The target is a CoA-binding domain-containing protein.

Target sequence: MSNYIAEFPKYRKWAVVGVSEDRSKYGNKIYRDMRDAGYTVFAVHPKLQTVEGDPCYPSVKDLPETPDVVDLVVPPAASLKVVEDCLASGIKRIWFQPGSESEEAVQKAKDGGMEVVHDACIMIQKQAWA

Starting binder sequence: SEEEEEDEEGLSPPERERRRLRRKFMRKLRKLKARLDSGELSKEEREEIEREVEEIQRKAQRKGYNMDQLSPVFDLIHDILLKLKQ

The two are predicted to dock like this:
Amino acid sequence: MSNYIAEFPKYRKWAVVGVSEDRSKYGNKIYRDMRDAGYTVFAVHPKLQTVEGDPCYPSVKDLPETPDVVDLVVPPAASLKVVEDCLASGIKRIWFQPGSESEEAVQKAKDGGMEVVHDACIMIQKQAWA
Amino acid sequence: SEEEEEDEEGLSPPERERRRLRRKFMRKLRKLKARLDSGELSKEEREEIEREVEEIQRKAQRKGYNMDQLSPVFDLIHDILLKLKQ
């Protein structure tokens, strides 16, 4: 049995793909929750320029640093493309929030050697940073 | 019954089904929350609550709903699970 649900929160540098300016959306809630807990969090969305006053990047390929983990809060139809971009960027770990995964995307990530979490929420599993 | 359908006239069949499921999951979660808040629970009782909450989360996911489509359900799931992790 994999312990990735316990392991991934120990990494500090994350990207959240599927952020939103709407504070009632989980793409915003997750972003704020992780940032407030002391994670280094990059915001990713194809069209947003900012989120919560912070820079937002169009793709994981455009990030200024390679994150340790990419968190997906996207529709399943979008998740395969995100996985492809992660693989192209050398990203090692992907975390599908509930409802974001597809079978194809999960398999693509695993076939490319990524460590994968799904069926869990980082808001529950995260740690705080001092 | 909390599942009265009269307020949902004019909704598509998928939207009516989503609202029915939301009410069903919320009712179950509120009962679990009340048990958690009622006082001292044994380790076994806390583990039972955790299993039931995680089952509800998995059922919601299997129906194809994301976190935003059932946001009150996921909000309460998170509240319960965070309290159990303390």

All structures and binding outcomes here are computational predictions, and none has been measured.

## M67Y

What happens when the binder's loop methionine M67 becomes tyrosine?

Predicted binding is much weaker, so the starting design remains the template, the design on which the next substitution is made. M67 rests against target Y26 and P98, whereas the mutant cannot be placed on the target with confidence. A flexible methionine may fit against these rings in a way that a rigid, wider tyrosine cannot.

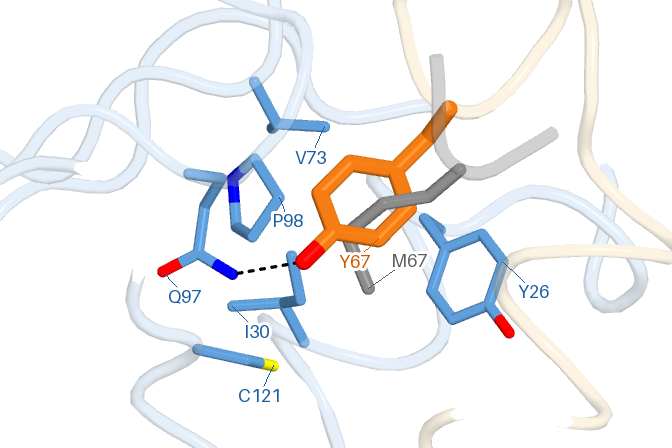
M67Y is shown with the old side chain in gray, the new one in orange, and target residues including Y26, P98 and C121 in blue. Each close-up shows one of several predicted models, with close polar atoms joined by dashes; the text goes by what most predictions agree on, which may be fewer bonds.

## R18K

Does it matter whether binder position 18, in helix 2, holds arginine or lysine?

R18K is favored by the calculation and becomes the template. Neither residue keeps a steady contact with the target, but the interface shifts elsewhere. Binder Q57 now lies against target P98 and hydrogen-bonds to the backbone of target D119, while binder H78 trades target Y26 and C121 for M123. The benefit appears indirect, and how lysine brings it about is unclear.

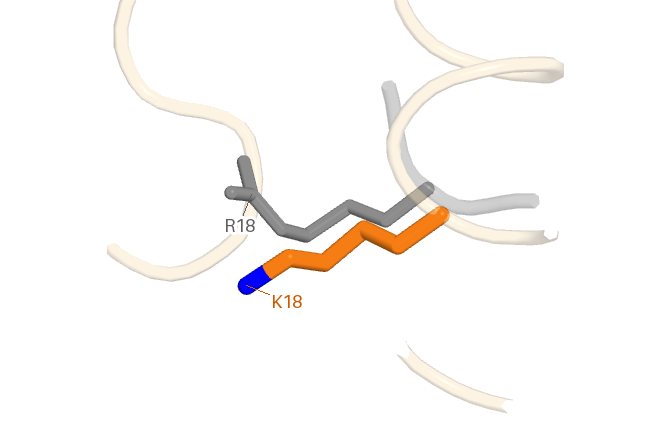
R18K is shown with no target residue close enough to draw.

## F74L

How does the binder fare with leucine in place of F74, in helix 4?

F74L is predicted to destabilize the complex greatly and is dropped. The phenylalanine sits against target Y26 and P98, and with leucine no reliable binding arrangement emerges. Aromatic rings pair well with both tyrosine and proline, which suggests that being hydrophobic is not enough here.

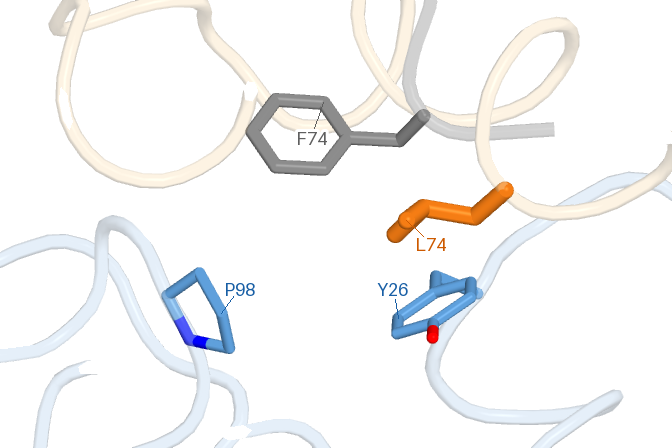
F74L appears beside target Y26 and P98.

## F74R

What about arginine at the same binder position?

The calculation strongly disfavors F74R, and the template keeps its phenylalanine. This mutant also lacks a dependable bound structure. Arginine has a flat end group that can stack on rings, but its charge is probably costly to bury against target Y26 and P98.

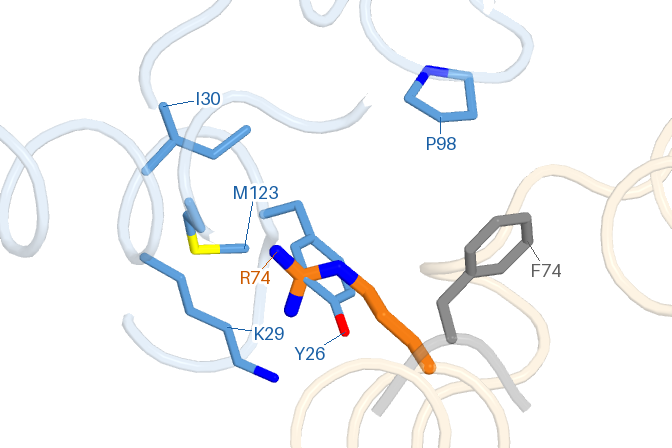
F74R is laid onto the template's pose, near target Y26, K29, I30, P98 and M123.

## Q57I

What follows from replacing the binder's polar Q57, in helix 3, with isoleucine?

The modelled interface deteriorates sharply, and Q57I is set aside. Glutamine contacts target P98 and hydrogen-bonds to the backbone of target D119, while isoleucine leans on target I124 instead. Binder Q61 gains packing and a backbone hydrogen bond with target D119 but loses its bond to target E101, and binder K85 leaves target I124. An isoleucine side chain cannot hydrogen-bond, and the rearranged contacts apparently do not compensate.

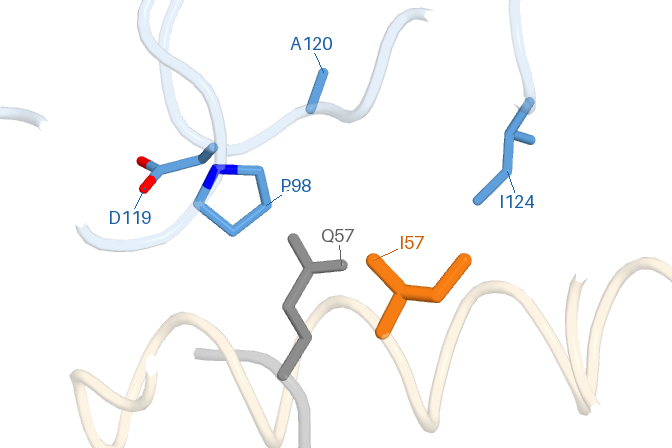
Q57I is drawn with target P98, D119, A120 and I124.

## N66K

How does lysine compare with asparagine at binder loop position 66?

N66K gives far weaker predicted binding and is not kept. N66 lies against target G99, but the mutant's position on the target is uncertain. Glycine lets a neighbor come close to the backbone, which may suit a short, neutral residue better than a long, charged one.

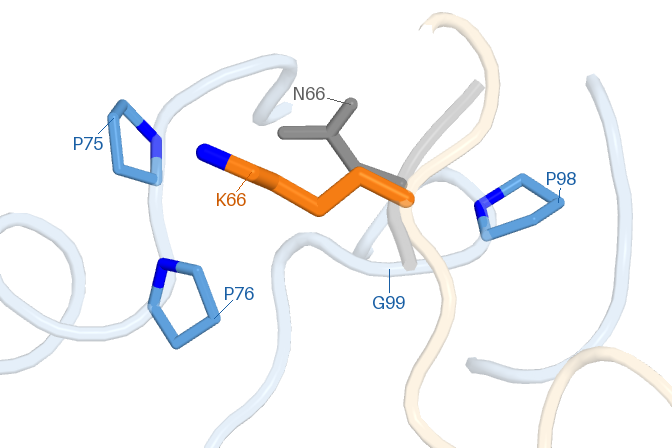
N66K is shown near target P75, P76, P98 and G99.

## F74A

What if binder F74 is trimmed to alanine?

The complex is predicted to be much less stable with F74A, so the template is unchanged. The substitution removes the ring that meets target Y26 and P98, and no convincing bound arrangement remains. With leucine, arginine and alanine all disfavored, this spot seems to need the broad, uncharged face of phenylalanine.

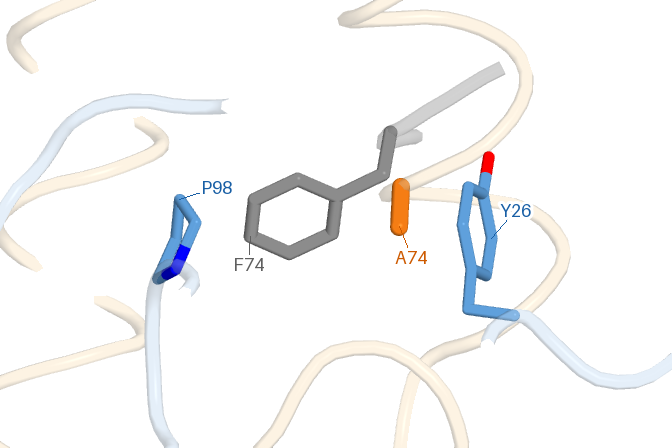
F74A is pictured with target Y26 and P98.

## K85L

What does leucine do in place of binder K85, near the end of helix 4?

K85L is heavily disfavored by the calculation, and lysine stays. K85 touches target I124, whereas the mutant has no well-defined placement. Leucine would ordinarily suit an isoleucine neighbor, so that contact alone does not explain the result. Lysine's longer reach or its charge may matter.

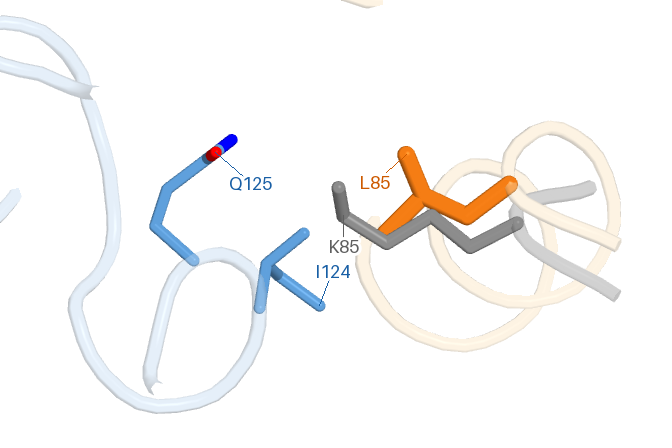
K85L appears next to target I124 and Q125.

## L82V

What is the effect of shortening binder L82, in helix 4, to valine?

Predicted binding falls steeply, and L82V is discarded. In this template L82 only grazes target I124, and valine makes no lasting target contact. So small a loss hardly accounts for the outcome. Valine branches close to the backbone and is less comfortable in helices than leucine, which may contribute.

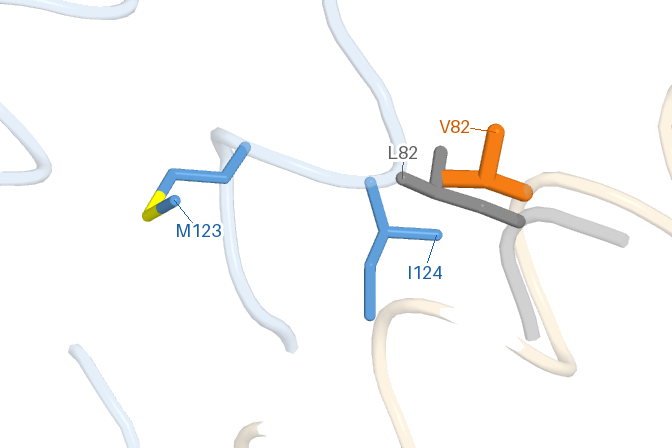
L82V is drawn with target M123 and I124.

## D75V

How does the complex respond when the binder's acidic D75, in helix 4, becomes valine?

D75V is predicted to destabilize it severely and is not carried forward. D75 hydrogen-bonds with target Y26, including through a backbone group, and forms a salt bridge with target K29. The mutant yields no trustworthy bound structure. Valine offers neither a negative charge nor side-chain oxygens, which this polar patch of the target probably requires.

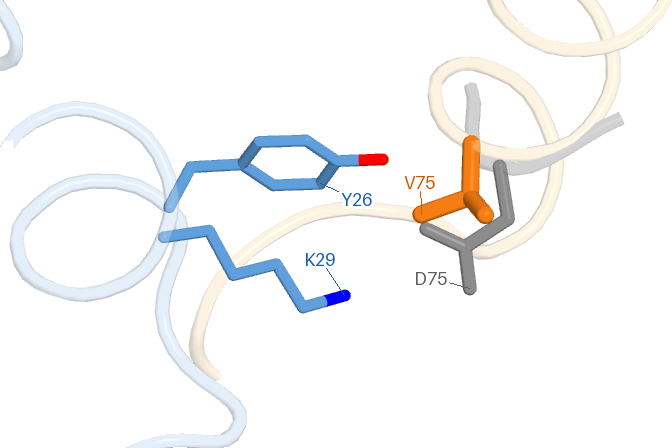
D75V is laid onto the template's pose beside target Y26 and K29.

## E54Y

What comes of exchanging binder E54, in helix 3, for tyrosine?

The modelled interface improves, and E54Y joins R18K in the template. The glutamate has no consistent target contact, while the tyrosine brushes target D119 and Q125. It may add a little contact at the rim, and removing a negative charge near target D119 may ease repulsion. This mutant cannot separate the two effects.

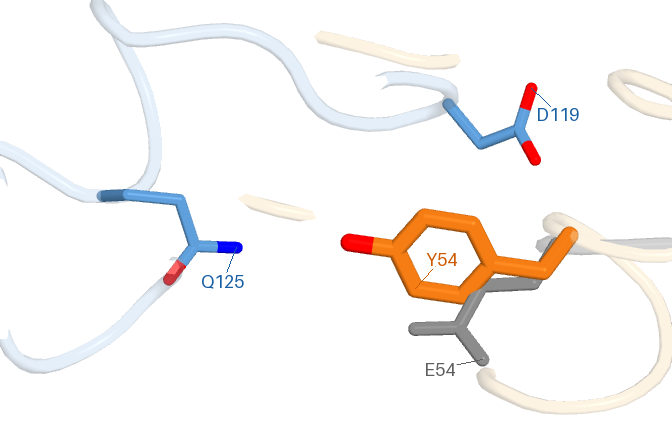
E54Y is shown with target D119 and Q125.

## D68F

How does phenylalanine perform in place of the binder's loop residue D68?

D68F makes predicted binding much weaker and is left out. D68 nestles against target K25 and Y26 and hydrogen-bonds to the backbone of that tyrosine. Phenylalanine instead meets a different patch, target V74 and P75. The aspartate probably helps fix the loop's position, a role that new hydrophobic contacts do not seem to replace.

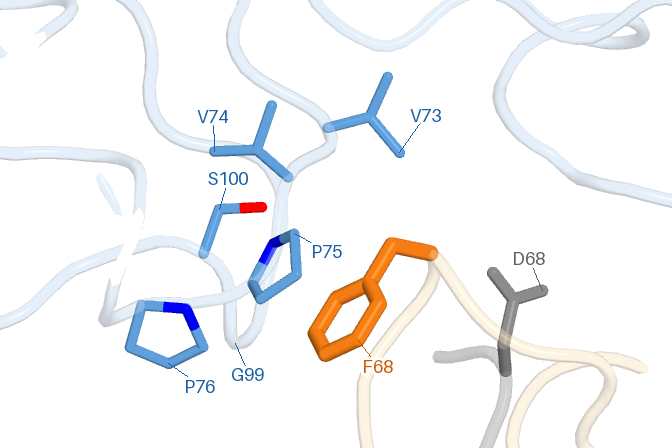
D68F is shown with the old binder laid onto the new pose, near target residues including V74, P75 and G99.

## L81V

Does changing binder L81, in helix 4, to valine make a difference?

Predicted binding is weaker with L81V, so leucine is retained. Both side chains pack against target I124, and the contacts alone do not distinguish them. The shorter valine may cover that residue less snugly or support the helix less well.

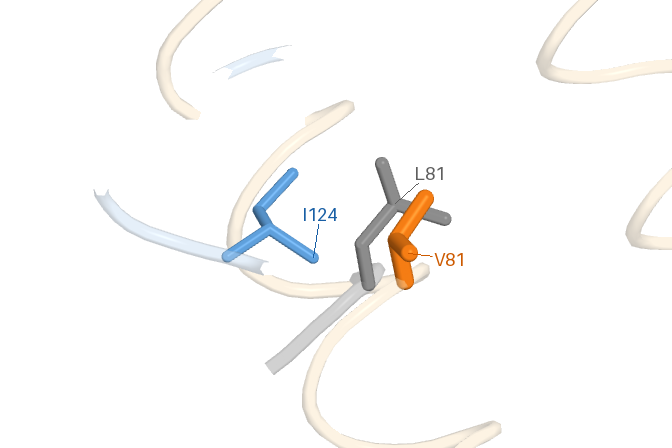
L81V appears beside target I124.

## P72R

What happens if arginine replaces binder P72, in helix 4?

Predicted binding is stronger, and P72R enters the template alongside R18K and E54Y. Neither proline nor arginine steadily engages the target, so direct contacts offer no explanation. Arginine restores a backbone NH group and adds a positive charge, either of which could influence the helix carrying binder F74 and D75.

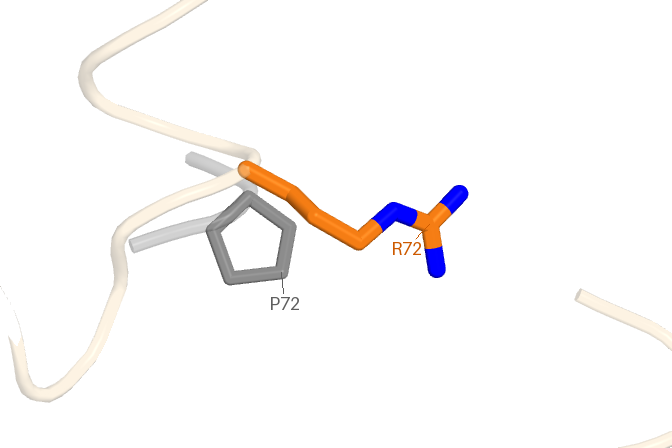
P72R is pictured with no target residue near enough to include.

## L81K

How does the binder fare with lysine at position 81?

The calculation disfavors L81K by a wide margin, and the template stands. Leucine rests on target I124, but the lysine mutant cannot be positioned reliably. A charge is probably unwelcome at this nonpolar contact, consistent with the milder penalty for valine, which is still hydrophobic.

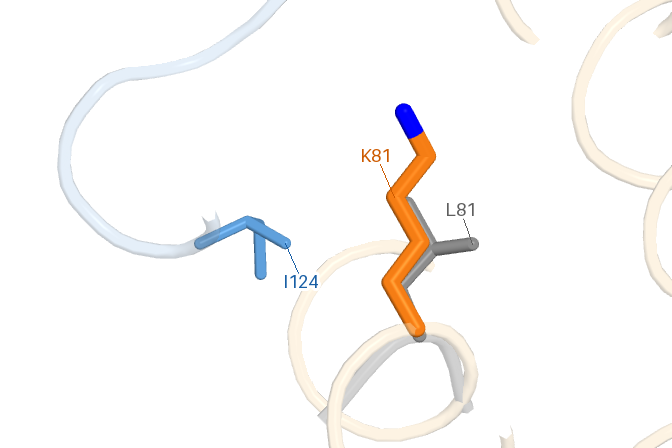
L81K is laid onto the template's pose next to target I124.

## K59E

What does reversing the charge of binder K59, in helix 3, do?

K59E leaves predicted binding essentially unchanged and is not adopted. Neither lysine nor glutamate holds a contact with the target, which plausibly explains why either charge is tolerated.

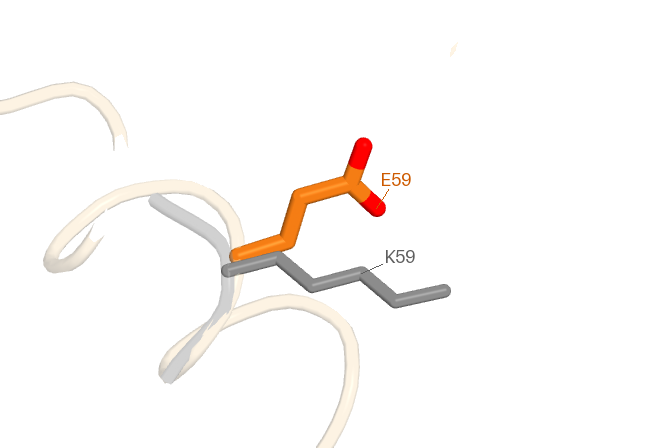
K59E is shown without target residues, as none lies close enough.

## L82W

What if binder L82 is enlarged to tryptophan?

The modelled interface deteriorates greatly, and L82W is rejected. In the current template leucine sits against target I124, whereas tryptophan only skims target M123 and I124. Since the smaller valine is also strongly disfavored, the position appears to depend on leucine's particular size and shape.

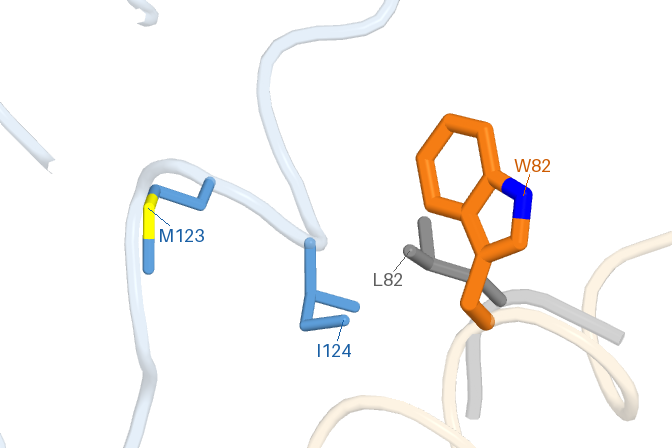
L82W is drawn with target M123 and I124.

## The resulting design

Which design comes out best overall?

The binder carrying R18K, E54Y and P72R does, with far stronger predicted binding than the starting design and a confidently modelled interface.

Final binder sequence: SEEEEEDEEGLSPPEREKRRLRRKFMRKLRKLKARLDSGELSKEEREEIEREVYEIQRKAQRKGYNMDQLSRVFDLIHDILLKLKQ

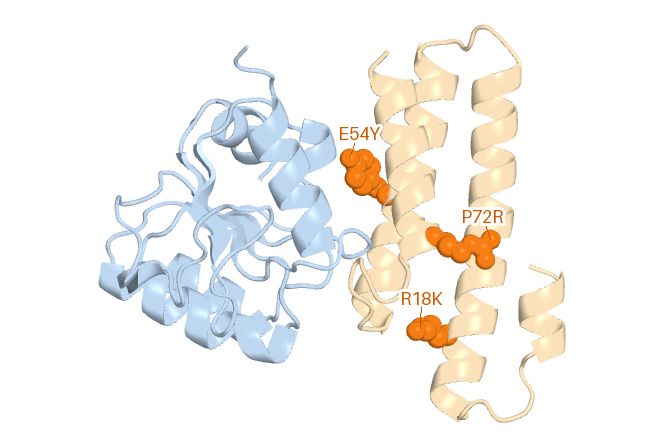
The whole final complex is shown with the target in pale blue, the binder in pale orange, and the side chains of R18K, E54Y and P72R as orange spheres.

## What the target wants

What do the predictions favor in a binder for this target?

They favor well-fitted nonpolar side chains against target Y26 and P98, namely an aromatic F74 and a flexible M67 on the binder. Around target I124 they favor binder leucines at 81 and 82 and the long K85. Binder H78 spans both patches, though no mutant tests it.

Polar binder residues surround this core. The calculation prefers an acidic D75 for target Y26 and K29, D68 for the backbone of target Y26, Q57 for the backbone of target D119, and a compact N66 against target G99. Binder Q61, also untested, hydrogen-bonds to target E101 and D119.

The predictions argue against resizing the nonpolar anchors, putting a charge at binder positions 66, 74 or 81, or making binder Q57, D68, D75 or K85 hydrophobic. Every predicted gain comes from a position with no steady target contact beforehand: tyrosine at 54 on the rim, and lysine at 18 and arginine at 72 away from the target.